The starting design was a nanobody set against a largely helical face of a DUF7344 domain-containing protein from Halostella.

Target: MTVRNALHAGVRDIPGERTMDELFDVLSHRYRRHALVALRNRDGPTALADLAVDVAERETDEPSDENLKELAREIEISLYHVHVPKLADAEFVEFDRDRNTVRIHDGTTQSV

Starting nanobody: QVQLVESGGGLVQPGGSLRLSCAASGSLSSLHLVGWYRQAPGEQRESVASMLDPGITIYADSVKGRFTISRDNAKNTVALQMNSLKPEDTAVYYCHALDDVRGRRYDYWGQGTQVTVSS

All structures and outcomes here were computed, and none was confirmed by experiment. Numbering is sequential along each chain, rather than by an antibody scheme.

CDR2 supplied much of the packing: binder I58 lay against a hydrophobic patch of target M20, L23, L27 and F92, while binder L52, P54 and I56 covered target R33, L36, V37 and R40. Binder L33 and Y37 met target F24, and D100 in CDR3 formed a salt bridge with target R33. Each step mutated the baseline, the best nanobody so far.

Step 1 was S30R+P54V+T57A. Of the old residues, only P54 had steady contacts, with target V37 and R40. The variant outperformed the start in silico and became the baseline. V54 kept both partners, A57 grazed the target and binder R30 made no lasting contact. The pose shifted, bringing binder I58 onto target F24, but no single mutation could be credited.

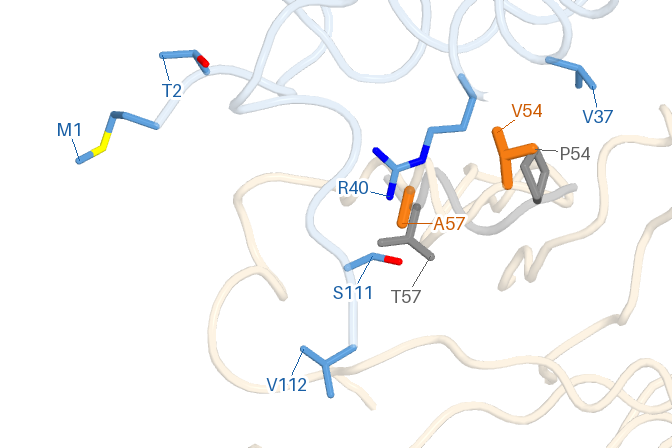
P54V+T57A near target V37, R40 and S111, with old side chains gray, new ones orange and target residues blue. These views use one predicted model apiece and draw its polar contacts as dashes; a bond that most other predictions lack is treated as absent in the text.

Step 2, L31T+D100L, changed two loops. In CDR1, L31 had packed against target H34, V37 and R58 and made a backbone hydrogen bond to R33; D100 had engaged target R30 and R33. The variant was expected to be a much weaker binder. It could not be placed reliably, perhaps because an acid facing two arginines was gone.

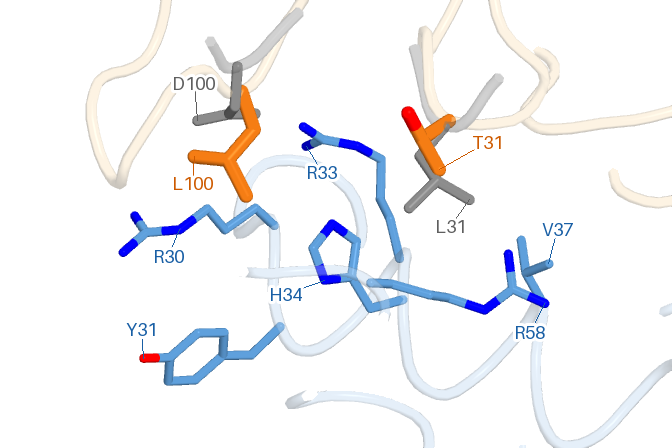
L31T+D100L laid onto the earlier pose, beside target R30, R33, H34 and R58.

Step 3, S50G+Y59F, altered two CDR2 residues that brushed target M20, with S50 also near target F24. It underperformed badly in silico. Those light contacts persisted and did not explain the result, though the pose shifted and binder L31, L52 and I56 each lost some packing.

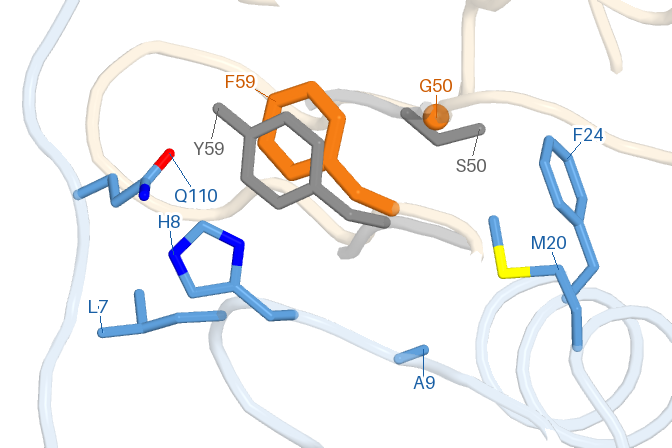
S50G+Y59F with target M20, F24 and Q110.

Step 4 made L31D alone, putting a charge where leucine had lain against target H34, V37 and R58. A much weaker binder was predicted. D31 only skimmed target R30 and R33, and the shifted pose lost the salt bridge from binder D100 and some packing on target F24. In this background, aspartate apparently could not hold CDR1 in place.

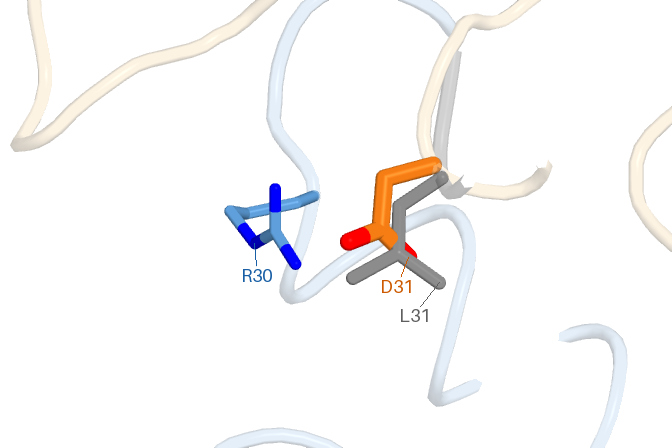
L31D near target R30, with the old binder laid onto the new pose.

Step 5 was I56K+I58F. I56 had touched target L36, F92 and T109, and I58 had filled the hydrophobic patch. In silico, the pair fell far below the baseline. K56 sat near the like charge of target R18, while F58 met target R18, L23 and F92 but missed M20, F24 and L27. Repulsion, an ill-fitting ring or both may have been responsible.

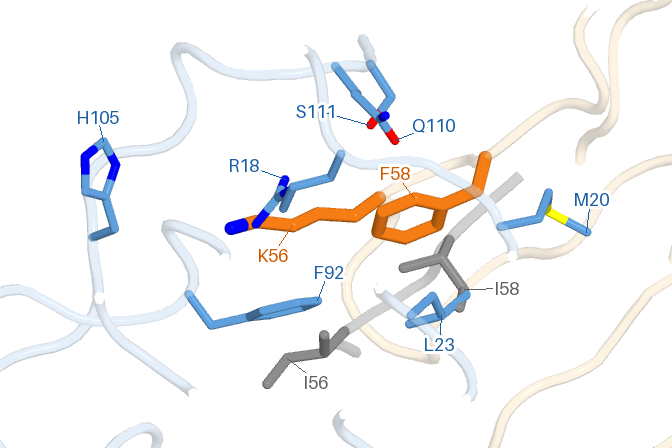
I56K+I58F among target R18, M20, L23 and F92.

In step 6, L52V+V101T, the leucine had rested on target R33 and L36, whereas V101 had no stable partner. This design was expected to be a stronger binder and was carried forward. V52 packed against target L27 and R33, and T101 grazed target R30. Binder D100 gained a hydrogen bond to the target R30 backbone, although binder L31 lost contacts. The shorter side chain at 52 may have let the loops settle differently around target R33.

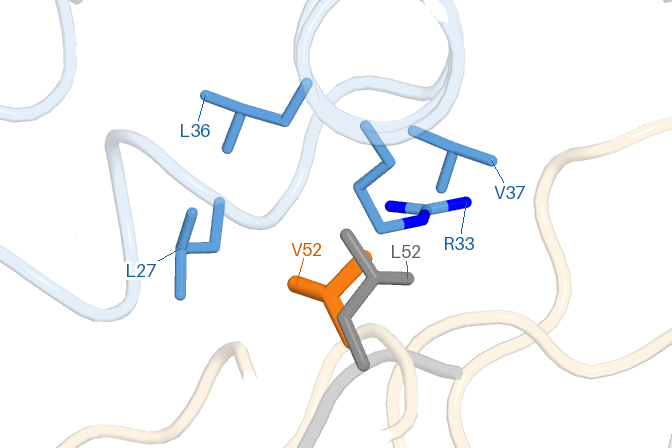
L52V with target L27, R33, L36 and V37.

Step 7, V54D, replaced a valine that touched target V112 and hydrogen-bonded through its backbone to target R40. It outperformed the baseline in silico and was kept. D54 formed a salt bridge with that arginine, and binder L31 regained target R33, H34 and V37. Here the gain belonged to one mutation, most likely through charge pairing.

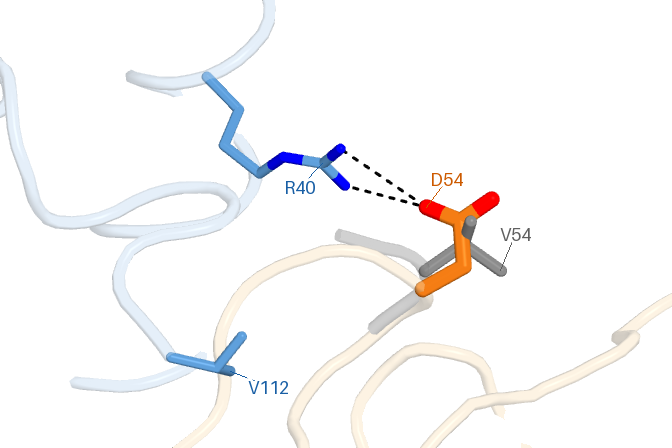
V54D beside target R40 and V112.

Step 8 combined S50K+I56S+T101Q. S50 had contacted target F24, I56 had covered target L36, R40 and T108, and T101 had made only glancing contact. The result was expected to be a far weaker binder. It adopted a different pose, with K50 bridging to target D21 and D25, S56 on target V3 and F24, and Q101 free. New salt bridges apparently did not repay the loss of the old arrangement.

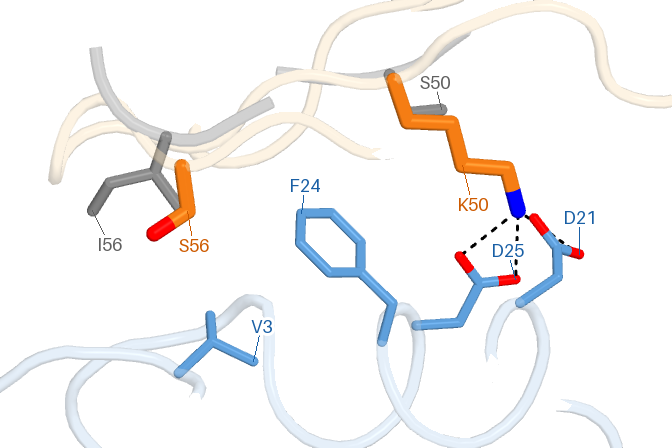
S50K+I56S near target V3, D21, F24 and D25, with the old binder laid onto the new pose.

Step 9, L31V+D100R, replaced the leucine lying on target H34 and V37 and the aspartate holding target R30 and R33. It underperformed severely in silico. No dependable pose emerged, plausibly because a positive side chain now stood where the target presented two arginines.

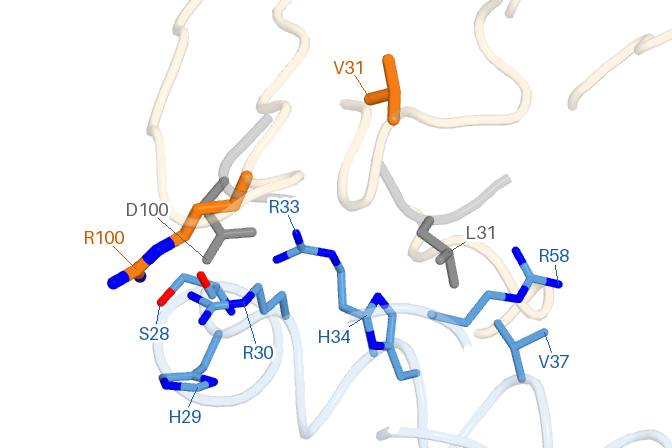
L31V+D100R laid onto the earlier pose, with target R30, R33, H34 and V37.

Step 10 made L98F+R105E in CDR3, where L98 had packed against target F24 and S28 and R105 had brushed target F24. The prediction was a much weaker binder. F98 kept the leucine's partners and added target R4, with which E105 formed a salt bridge. However, binder L31 lost its hold on target R33, H34 and V37, suggesting that the local gains displaced CDR1.

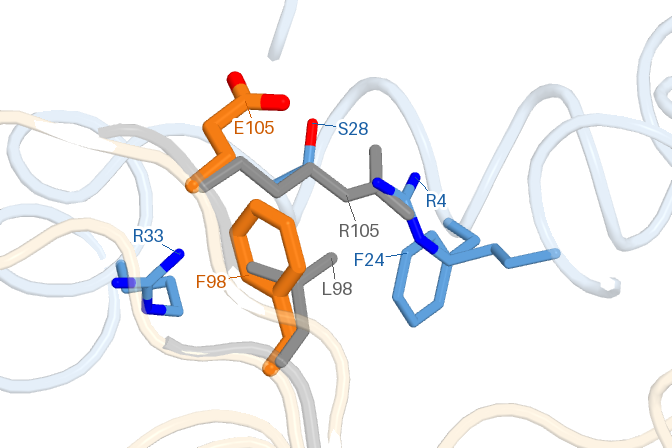
L98F+R105E near target R4, F24 and S28, with the old binder laid onto the new pose.

Step 11, L98A+G103K, shortened that same leucine and replaced a glycine lying lightly against target R30. The variant underperformed by a wide margin in silico. Neither new residue held a contact, and binder L31 again lost contacts as the pose moved. Alanine was probably too short to reach target F24.

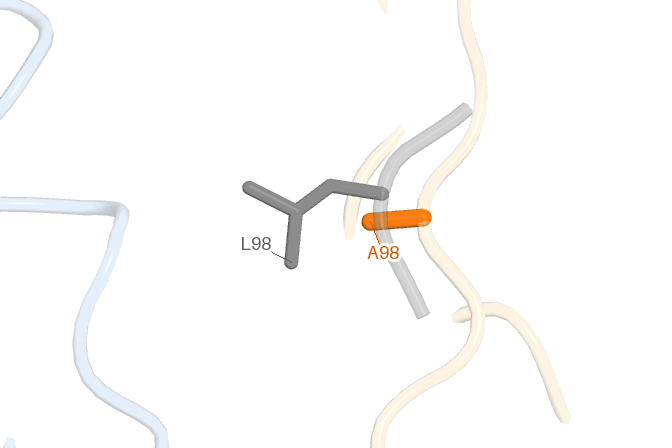
L98A, with the old binder laid onto the new pose.

Step 12 was S50I+D100E, enlarging the serine on target F24 and the acid at target R30 and R33. It was expected to be a much weaker binder. Yet I50 added target M20, and E100 retained the salt bridge and hydrogen bond. The extra bulk may have forced the accompanying shift, which pulled binder L31 off target H34 and V37.

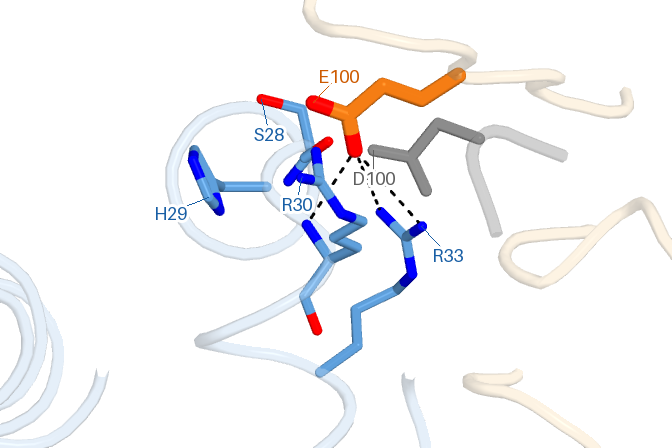
D100E with target S28, H29, R30 and R33.

Step 13 introduced L31D+H32Y. L31 had contacted target R33, H34 and V37, while H32 had only skimmed target R33. The pair outperformed the baseline in silico and was adopted. D31 kept the backbone hydrogen bond to target R33 and the packing on H34, and added a salt bridge to target R58; Y32 remained marginal. L31D had fared very differently in step 4, so its effect probably depended on Y32, on the mutations adopted in between, or on both.

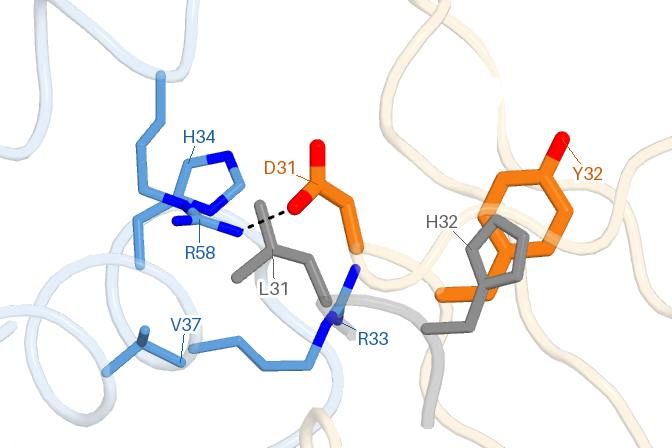
L31D+H32Y beside target R33, H34, V37 and R58.

Step 14, R30S+V52L, restored two starting residues. Binder R30 had sat near the like charge of target R58, and V52 on target L27 and R33. This variant was expected to be a far weaker binder. S30 made no steady contact, L52 missed target L27, and binder G55, I56 and I58 lost contacts as the pose shifted. Together with step 6, this suggested that valine fitted better, though neither step isolated it.

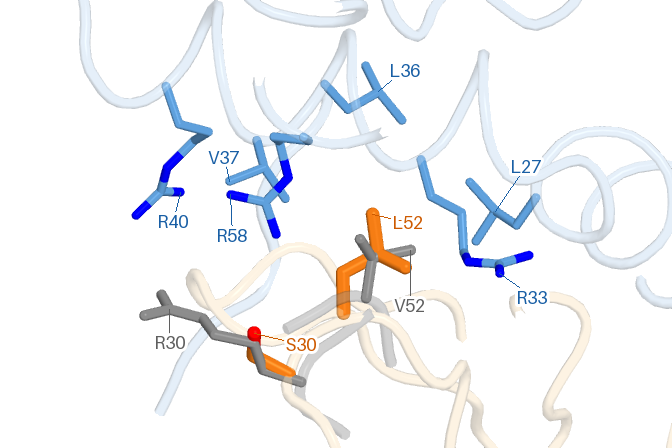
R30S+V52L with target L27, R33 and R58.

In step 15, D53N+I58S, the aspartate had grazed target V37 and R40, and the isoleucine had spanned the hydrophobic patch. The design greatly underperformed in silico. N53 packed against target V37, but S58 scarcely reached target L23, L27 and F92. A small polar side chain likely left that patch poorly covered.

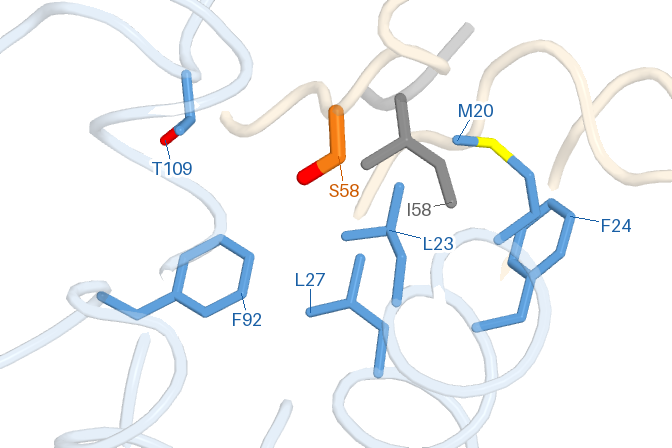
I58S with target M20, L23, F24, L27 and F92.

Step 16 was Y59I+D100W. Y59 had hydrogen-bonded to target Q110, and D100 had engaged target H29, R30 and R33. A much weaker binder was expected. The complex could not be modelled with confidence, consistent with the other variants lacking an acid at 100, although losing the tyrosine may also have mattered.

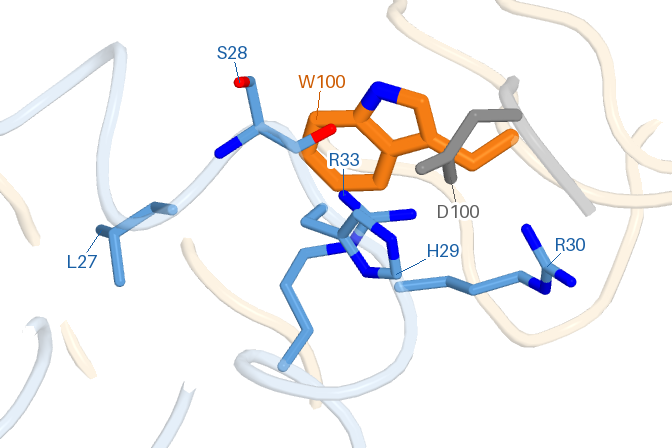
D100W laid onto the earlier pose, near target H29, R30 and R33.

The best design overall came from step 13. It carried S30R+L31D+H32Y+L52V+P54D+T57A+V101T, had a confidently predicted interface and far outperformed the start in silico.

Final nanobody: QVQLVESGGGLVQPGGSLRLSCAASGSLSRDYLVGWYRQAPGEQRESVASMVDDGIAIYADSVKGRFTISRDNAKNTVALQMNSLKPEDTAVYYCHALDDTRGRRYDYWGQGTQVTVSS

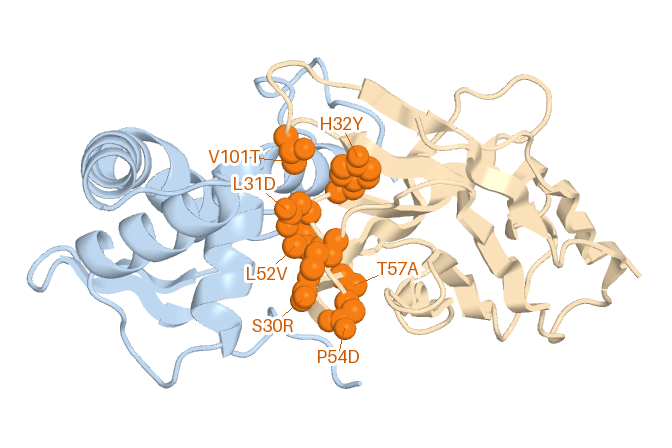
The whole final complex, with the target pale blue, the binder pale orange and side chains that differ from the start as orange spheres.

For this target, the predictions favored a hydrophobic center bordered by acids. Aliphatic side chains carried the center: binder I58 on target M20, L23, F24, L27 and F92, binder L33 and L98 on target F24, a compact V52 on target L27, and I56 on target L36. Around it, three binder aspartates each met a target arginine: D100 with R33, D54 with R40 and D31 with R58. Only the benefit of D54 was isolated, and D31 depended on its context.

The predictions disfavored variants that removed or lengthened the acid at binder position 100, put polar residues at 56 or 58, swapped I58 or L98 for a ring, shortened L98, or replaced S50, although each of these changes came with other mutations. They favored adding charge pairs while preserving the existing packing, since new salt bridges repeatedly failed to compensate for a displaced binder.